Fitting a nanobody to ribosomal protein bL21

An exposed stretch of β-strand flanked by loops poses a mixed chemical problem. Its backbone amides and acidic side chains are well served by water, and a binder must repay any water it displaces while also accommodating the nonpolar groups nearby. Here such a surface belongs to bL21, a protein of the bacterial large ribosomal subunit, and the binder is a nanobody (VHH).

Target sequence: MTESRYAVIEAQGLQYRVAKEEEHILPHMGAEPGQEVTFDRVLLIADGKGVKIGQPLVEGASVKVQVLGTERGPKIQVGVYKRRKKYRRKIGYRDTLTRVKILDIRG

Starting nanobody sequence: QVQLQESGGGSVQAGGSLRLSCVASGSITSIGDADWYRQAPGKQRELVAGIYSNGRTEYGDFVKGRFTISRDNAKNTVYLQMDSLKPEDTAVYYCAALIRRGDLPLIYYWGHGTQVTVSS

Predicted complex (target, then binder):
Amino acid sequence: MTESRYAVIEAQGLQYRVAKEEEHILPHMGAEPGQEVTFDRVLLIADGKGVKIGQPLVEGASVKVQVLGTERGPKIQVGVYKRRKKYRRKIGYRDTLTRVKILDIRG
Amino acid sequence: QVQLQESGGGSVQAGGSLRLSCVASGSITSIGDADWYRQAPGKQRELVAGIYSNGRTEYGDFVKGRFTISRDNAKNTVYLQMDSLKPEDTAVYYCAALIRRGDLPLIYYWGHGTQVTVSS
Repeated sequence: MTESRYAVIEAQGLQYRVAKEEEHILPHMGAEPGQEVTFDRVLLIADGKGVKIGQPLVEGASVKVQVLGTERGPKIQVGVYKRRKKYRRKIGYRDTLTRVKILDIRG
Repeated sequence: QVQLQESGGGSVQAGGSLRLSCVASGSITSIGDADWYRQAPGKQRELVAGIYSNGRTEYGDFVKGRFTISRDNAKNTVYLQMDSLKPEDTAVYYCAALIRRGDLPLIYYWGHGTQVTVSS
């Protein structure tokens, strides 16, 4: 009965629609494979019977995930400012991204 | 990097008391929910006590009022006061906690453990 259940979480300024057993690629969060991570900023929980909408957060709700691993993201440019001219110089690097599996939606 | 470090373990005679401490260090905003677990040789790790960020506590059935979990958020420290100790309480005790780091999601960290030995 929970297969239709999903949550919208907010993490690092982004929103993710997640359901139990799904895998997601999330931004770097300093987590290692096997660690448990809890997202306590839940904006919405929905199932086949209704929707709980946060104001702004659904009180008492959380989403627990397990870190499956890390992945390298695509190469992106990072701005570097020179103080005198506010010059911005883009420098390429790759982010470390986090692959997770959704374990539980509580709310 | 975040680390949890237990201290306060040692040897004590049955009926005695120990106070365990768990200090969280590193780039930490706060400690969320925190737990103490224990593991005796050849046994699975079992929950001893938990304390929620709102102060609510839970205890394993075997505790029977003998242990008290508490927290000091200003020192990023969680405590386990163990009274009326029995030889059956002999184990390695582990601290574990959800750690908030800025606006990042909370990560559950484990300490390295501290030995508690209770002799007859």

All structures and outcomes that follow come from computation, and none from experiment. Residues are numbered sequentially along each chain, not by an antibody numbering scheme. Every mutation is in the binder, and each design is compared with the parent sequence, meaning the best one found up to that point.

1. Consider p.Tyr52Lys, in CDR2. The starting nanobody cannot be placed reliably on the target, so Tyr52 has no assignable partners. The mutation is predicted to help binding greatly, and this design becomes the parent sequence. Lys52 itself makes no lasting contact with the target, so contacts do not explain the gain. The added positive charge may suit an acidic site from a distance, or the effect may pass through the binder's own conformation.

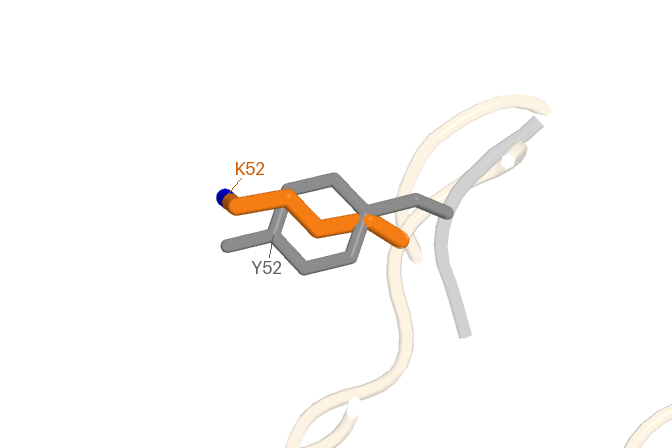
Close-up of p.Tyr52Lys, with the old side chain gray and the new one orange; target residues, blue in these views, are too distant to appear here. Here and below, any dashes link polar atoms that lie close in one sampled model; only those that persist from model to model count as bonds in the text.

2. In CDR3, p.Leu106Ile replaces a leucine that forms a backbone-to-backbone hydrogen bond with the target's Thr38 and rests against its Asp40. For this binder, the mutation is expected to hinder binding severely, and Leu106 stays. The model no longer settles on a binding arrangement. The two residues are isomers, which suggests that shape matters: isoleucine branches closer to the backbone and may crowd the pairing with the target strand.

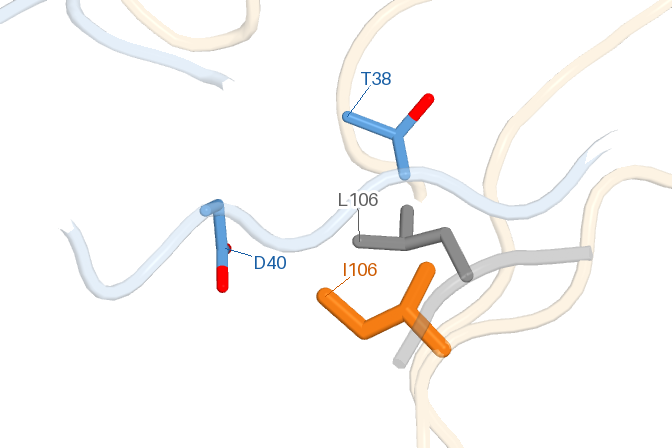
Close-up of p.Leu106Ile with the target's Thr38 and Asp40.

3. The mutation p.Leu106Tyr puts an aromatic ring in place of the same leucine, beside the target's Thr38 and Asp40. The computed reading is a probable large loss of affinity, and the parent sequence is kept. Again no dependable complex emerges. A long, rigid phenol presumably fits poorly where leucine's compact forked tip lies.

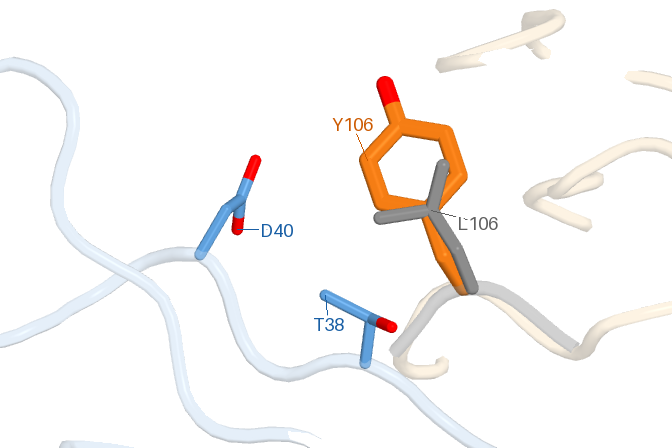
Close-up of p.Leu106Tyr with the target's Thr38 and Asp40.

4. The binder is next changed by p.Ile107Leu, at a CDR3 residue that lies against the target's Ala31 and Gln35. What follows for predicted binding is severe impairment, so Ile107 remains. The binder's position on the target becomes uncertain. One inference is that position 107 prefers branching at the β-carbon, which favors an extended backbone and keeps the side chain's bulk close to it.

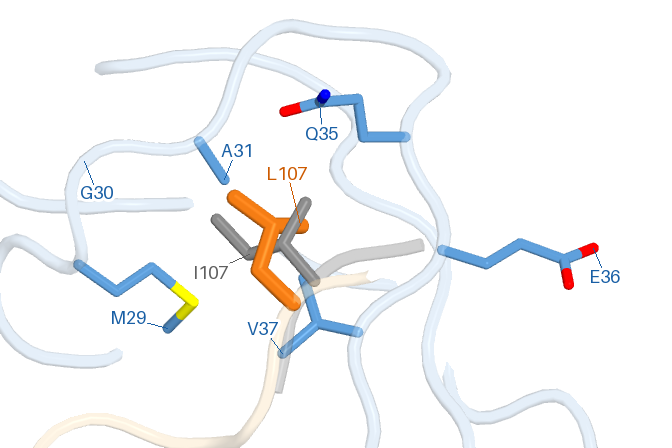
Close-up of p.Ile107Leu with target residues including Ala31 and Gln35.

5. The design p.Arg100Asn + p.Leu104Tyr + p.Pro105Val + p.Tyr108Asn alters much of CDR3. In the parent sequence, Arg100 forms a salt bridge with the target's Asp40, Leu104 touches its Gln12 and Met29, and Pro105 nestles against its Met29, Val37 and Phe39. The binder's Tyr108 leans on the target's Glu36 and pairs with it through the backbone. Against the parent sequence, modelled binding is far weaker, and the design is dropped. No reliable placement survives. Losing a charge pair and proline's rigid ring could both be costly, but no single mutation can be blamed.

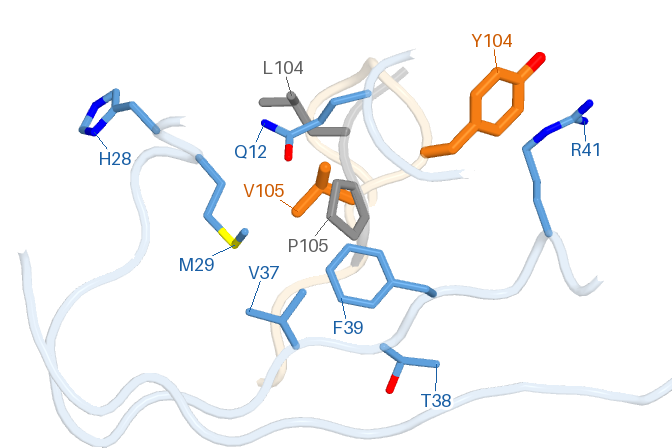
Close-up of p.Pro105Val and p.Leu104Tyr with target residues including Gln12, Met29, Val37 and Phe39.

6. The design p.Arg100Asn + p.Leu104Gln + p.Pro105Leu + p.Ile107Met replaces three of the same residues, along with the isoleucine that meets the target's Ala31 and Gln35. Its predicted affinity appears much lower than that of the parent sequence, which stands. The model gives no trustworthy interface. This design and the previous one both lack Arg100 and Pro105, which is consistent with a role for either, though the accompanying mutations could also account for the losses.

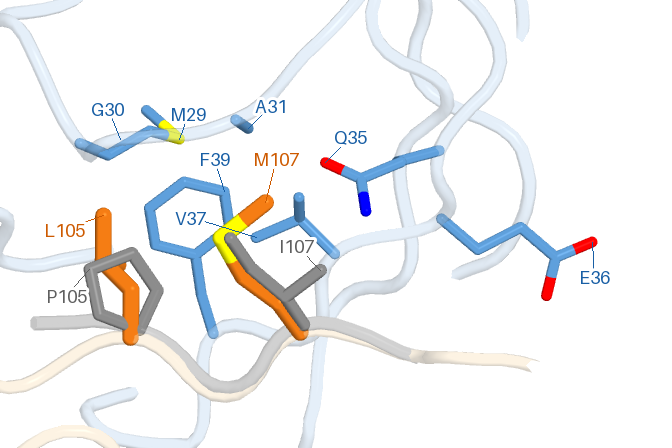
Close-up of p.Pro105Leu and p.Ile107Met, laid onto the parent sequence's pose, with target residues including Met29, Ala31, Gln35, Val37 and Phe39.

7. Now take p.Leu98Ile, near the start of CDR3, where leucine touches the target's Thr38. It is predicted to hurt binding badly and is not kept. The complex loses its defined arrangement, a result that the small original contact hardly explains. A β-branch here might disturb the way the loop leaves the framework.

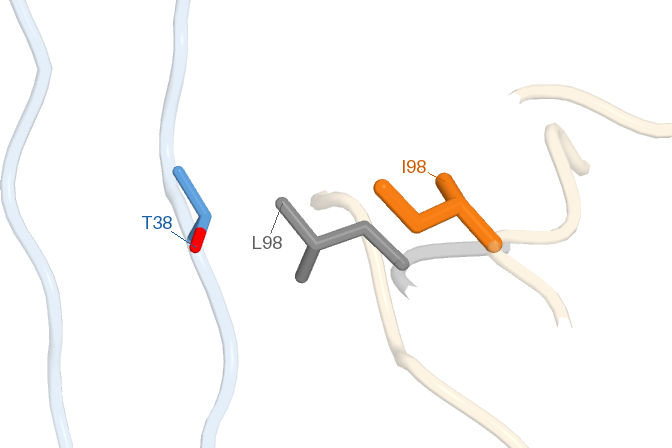
Close-up of p.Leu98Ile with the target's Thr38.

8. The mutation p.Leu104Met exchanges the CDR3 side chain that meets the target's Gln12 and Met29. For this binder, it is computed to be roughly binding-neutral, and Leu104 is retained. Met104 still touches the target's Met29 but no longer its Gln12. A flexible nonpolar chain of similar size apparently suffices, and the Gln12 contact seems to matter little.

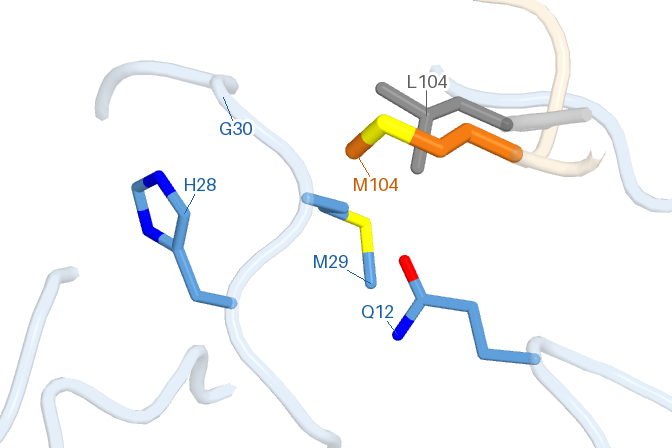
Close-up of p.Leu104Met with the target's Gln12, His28, Met29 and Gly30.

9. With p.Tyr108Arg, the residue replaced is the CDR3 tyrosine that lies on the target's Glu36 and shares a backbone hydrogen bond with it. The prediction reads as a probable gain in affinity, and this design becomes the parent sequence. Arg108 preserves both interactions and adds a salt bridge to Glu36, while the binder's Arg101 gains a hydrogen bond to the backbone of the target's Gly30. Arginine plausibly suits this spot because its aliphatic stem can lie along the glutamate while its tip offers the opposite charge.

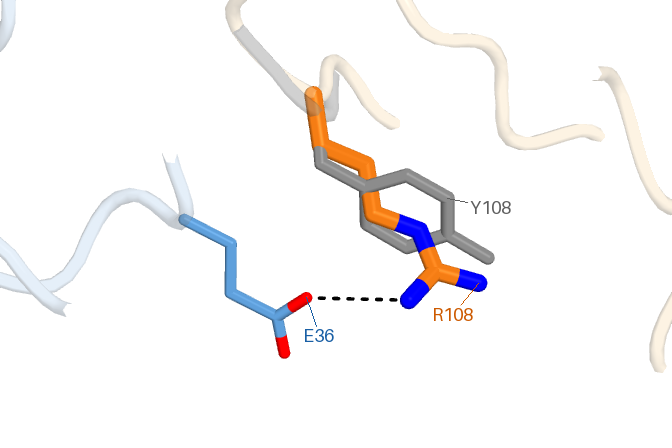
Close-up of p.Tyr108Arg with the target's Glu36.

10. The binder is changed by p.Ile107Val, which shortens the side chain resting on the target's Ala31 and Gln35. The modelled consequence for binding is little or no net effect, so the parent sequence is unchanged. Val107 keeps only the Gln35 contact, and the binder's Leu104 slips away from the target's Gln12. Since valine is tolerated and leucine is not, the β-branch seems more important than the extra carbon.

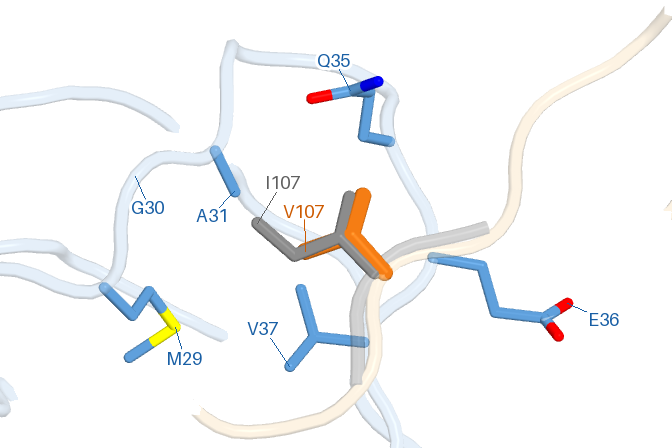
Close-up of p.Ile107Val with target residues including Ala31 and Gln35.

11. The mutation p.Ile31Val trims a CDR1 residue that has no regular partner on the target. Set against the parent sequence, predicted binding is about equivalent, and the mutation is not adopted. Val31 also stays clear of the target, which probably explains the indifference. A hydrogen bond from the binder's Arg101 to the backbone of the target's Met29 disappears at no evident cost.

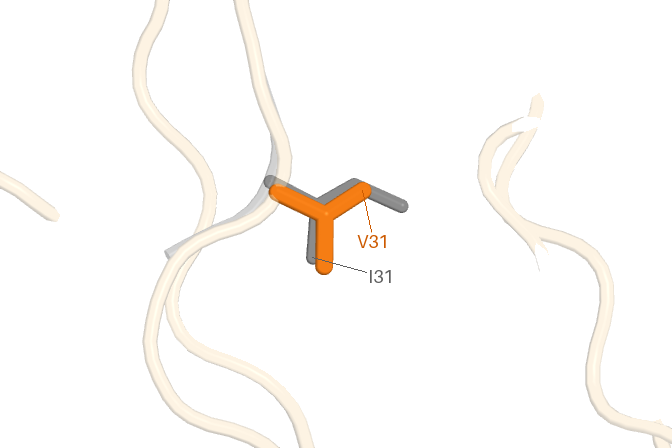
Close-up of p.Ile31Val, with no target residue near enough to be drawn.

12. In CDR2, p.Asn54Ser replaces another residue without a persistent target contact. The variant's computed affinity seems about the same as that of the parent sequence, which remains in place. Ser54 finds no partner either, and the same Arg101 bond to the target's Met29 is lost. Exchanging small polar residues away from the interface evidently changes little.

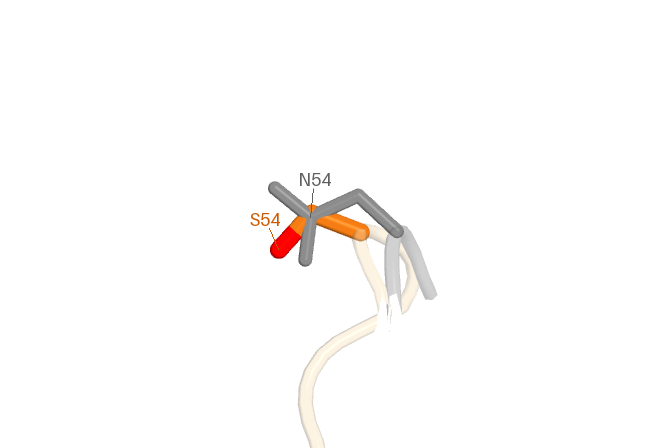
Close-up of p.Asn54Ser, with no target residue near enough to be drawn.

13. Consider next p.Asn54Ser + p.Glu58Lys + p.Leu98Asp + p.Ile107Val. The binder's Asn54 and Glu58, in CDR2, make no sustained contact, while Leu98 touches the target's Thr38 and Ile107 its Ala31 and Gln35. The combination is predicted to help binding and becomes the parent sequence, with all four mutations carried forward. Val107 holds both of isoleucine's contacts, but Ser54, Lys58 and Asp98 have no steady partners on the target. The binder's Leu104 loses the target's Gln12, and Arg108 loses its salt bridge to Glu36, so contacts do not account for the gain. The mutations at 54 and 107 are neutral alone, which hints at position 58, position 98 or a joint effect, without isolating any. Position 98, at least, need not be nonpolar in this setting.

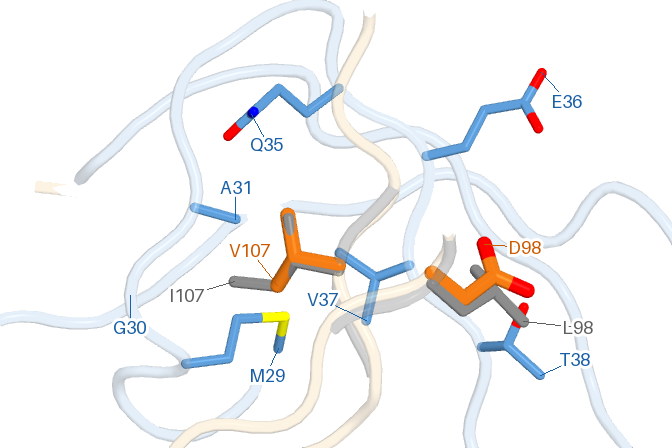
Close-up of p.Ile107Val and p.Leu98Asp with target residues including Ala31, Gln35 and Thr38.

14. The mutation p.Leu106Asp replaces a leucine that now both lies against the target's Thr38 and hydrogen-bonds to its backbone. For this binder, it is expected to hinder binding greatly, and it is discarded. Asp106 keeps the backbone bond but loses the packing against Thr38. The likely penalty is twofold: less nonpolar cover for the threonine, and a negative charge near the target's Asp40.

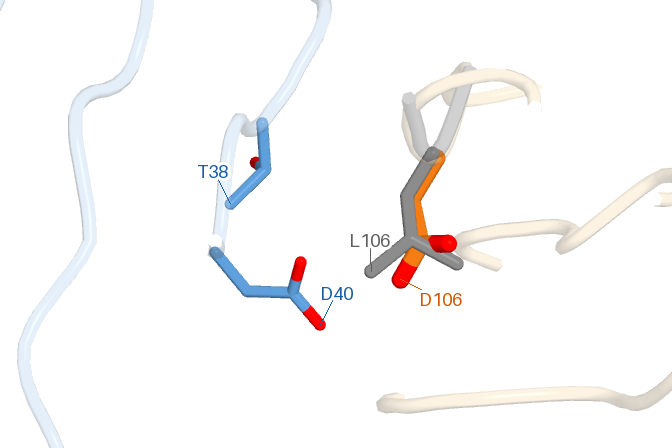
Close-up of p.Leu106Asp with the target's Thr38 and Asp40.

15. The design p.Pro105Asp + p.Leu106Ile + p.Arg108Asn + p.Tyr109Arg alters the binder residues that engage the target's Met29, Val37 and Phe39 (Pro105), Thr38 (Leu106) and Glu36 (Arg108). Tyr109 only grazes the target's Gly30 and Gln35. The calculation points to a probable large loss of affinity, and the parent sequence stands. No well-defined complex remains. Isoleucine at 106 is already damaging alone in design 2, and aspartate should be a poor match for a hydrophobic patch, but the contributions here cannot be separated.

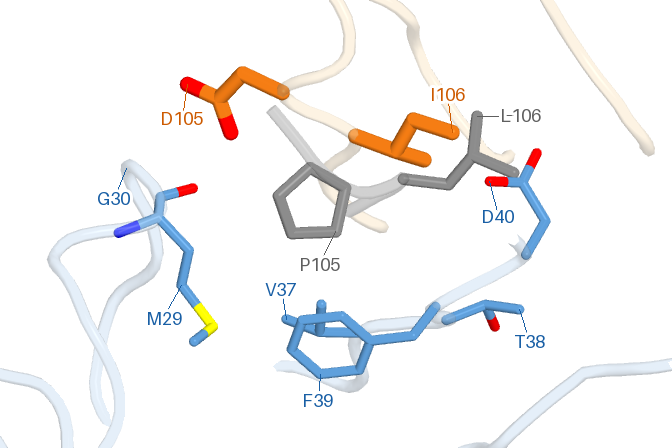
Close-up of p.Leu106Ile and p.Pro105Asp, laid onto the parent sequence's pose, with target residues including Met29, Val37, Thr38 and Phe39.

16. The binder is changed by p.Arg108Tyr, restoring the original residue where arginine lies on the target's Glu36 and pairs with its backbone. What follows in the model is impaired binding, so Arg108 stays. Tyr108 preserves both interactions, and the binder's Leu106 even gains a contact with the target's Asp40. The loss suggests that positive charge near Glu36 is useful even without a steady salt bridge.

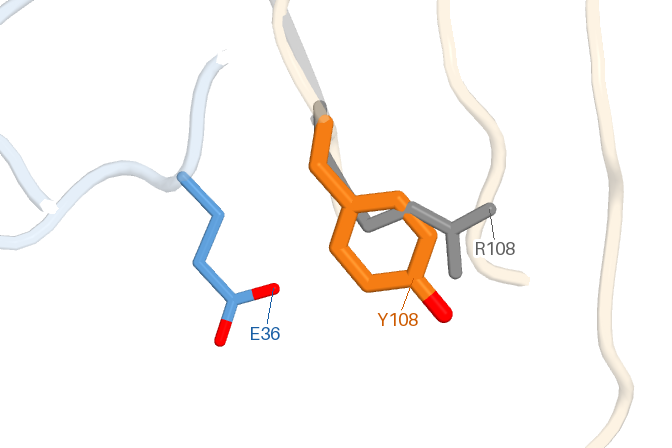
Close-up of p.Arg108Tyr with the target's Glu36.

17. The mutation p.Arg108His puts an imidazole in place of the same arginine beside the target's Glu36. Compared with the parent sequence, predicted binding is weaker, and arginine is again retained. His108 maintains the backbone bond and the contact with Glu36. Histidine is mostly uncharged at neutral pH, so this result fits the same electrostatic reading.

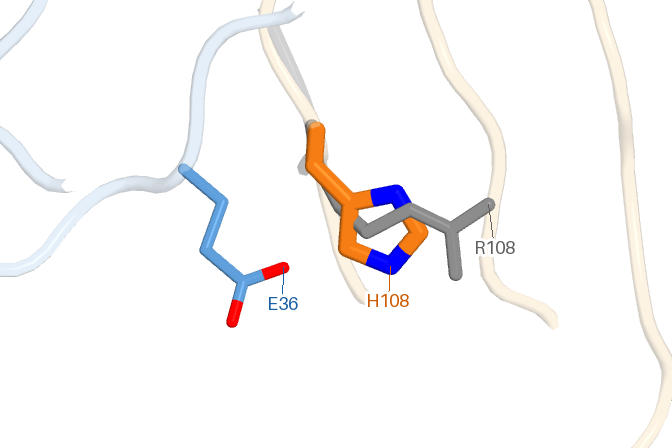
Close-up of p.Arg108His with the target's Glu36.

18. The mutation p.Leu106Gln substitutes an amide for the leucine that covers the target's Thr38 and bonds to its backbone. The variant's modelled affinity appears lower than that of the parent sequence, and Leu106 remains. Gln106 keeps the backbone bond but not the packing. The loss is milder than with aspartate, as might be expected if both forfeit nonpolar contact but only aspartate repels the target's Asp40.

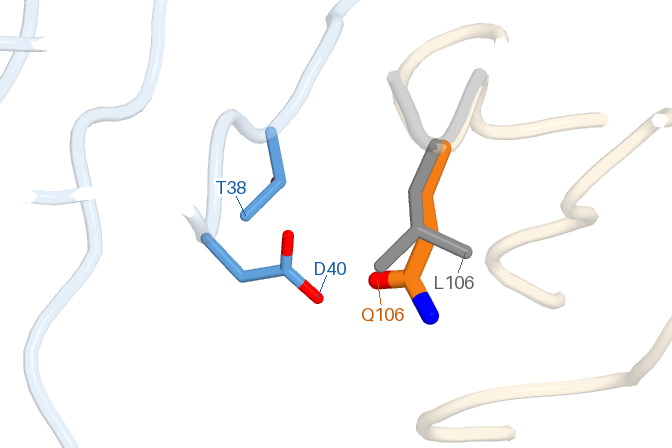
Close-up of p.Leu106Gln with the target's Thr38 and Asp40.

The best design overall is design 13, which differs from the start by p.Tyr52Lys + p.Asn54Ser + p.Glu58Lys + p.Leu98Asp + p.Ile107Val + p.Tyr108Arg. It is predicted to bind far better than the starting nanobody, through a confidently modelled interface.

Final nanobody sequence: QVQLQESGGGSVQAGGSLRLSCVASGSITSIGDADWYRQAPGKQRELVAGIKSSGRTKYGDFVKGRFTISRDNAKNTVYLQMDSLKPEDTAVYYCAADIRRGDLPLVRYWGHGTQVTVSS

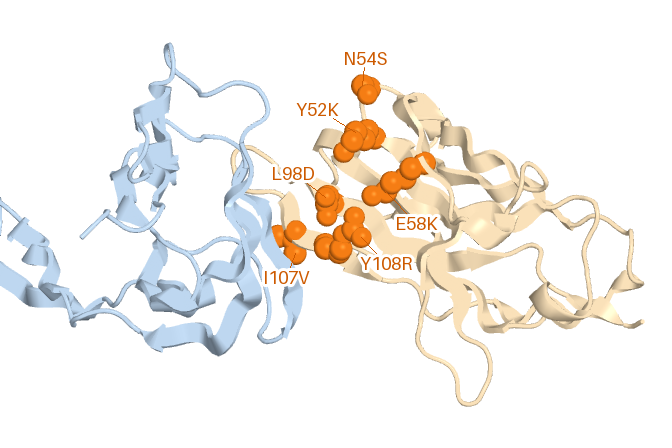
The whole final complex, with the target pale blue, the binder pale orange and the side chains that differ from the start shown as orange spheres.

For this target, the predictions favor an interface carried by CDR3, with binder positions 106 and 108 pairing through the backbone with the target's Thr38 and Glu36. Position 106 does best with leucine, 107 with a β-branched valine or isoleucine against the target's Ala31 and Gln35, and 104 with leucine or methionine against its Met29. Arginine is favored at 108, near the target's Glu36. The binder's Pro105 covers the target's Met29, Val37 and Phe39, its Arg100 pairs with Asp40, and its Arg101 bonds to the Gly30 backbone. These three are worth keeping, although none is tested alone. Lysine at 52 is strongly favored despite lying outside the interface.

The predictions disfavor isoleucine, tyrosine, aspartate or glutamine at 106, leucine at 107, isoleucine at 98, tyrosine or histidine at 108, and the combined replacements that remove Pro105. Along this strand, even an exchange between isomers can undo the modelled complex.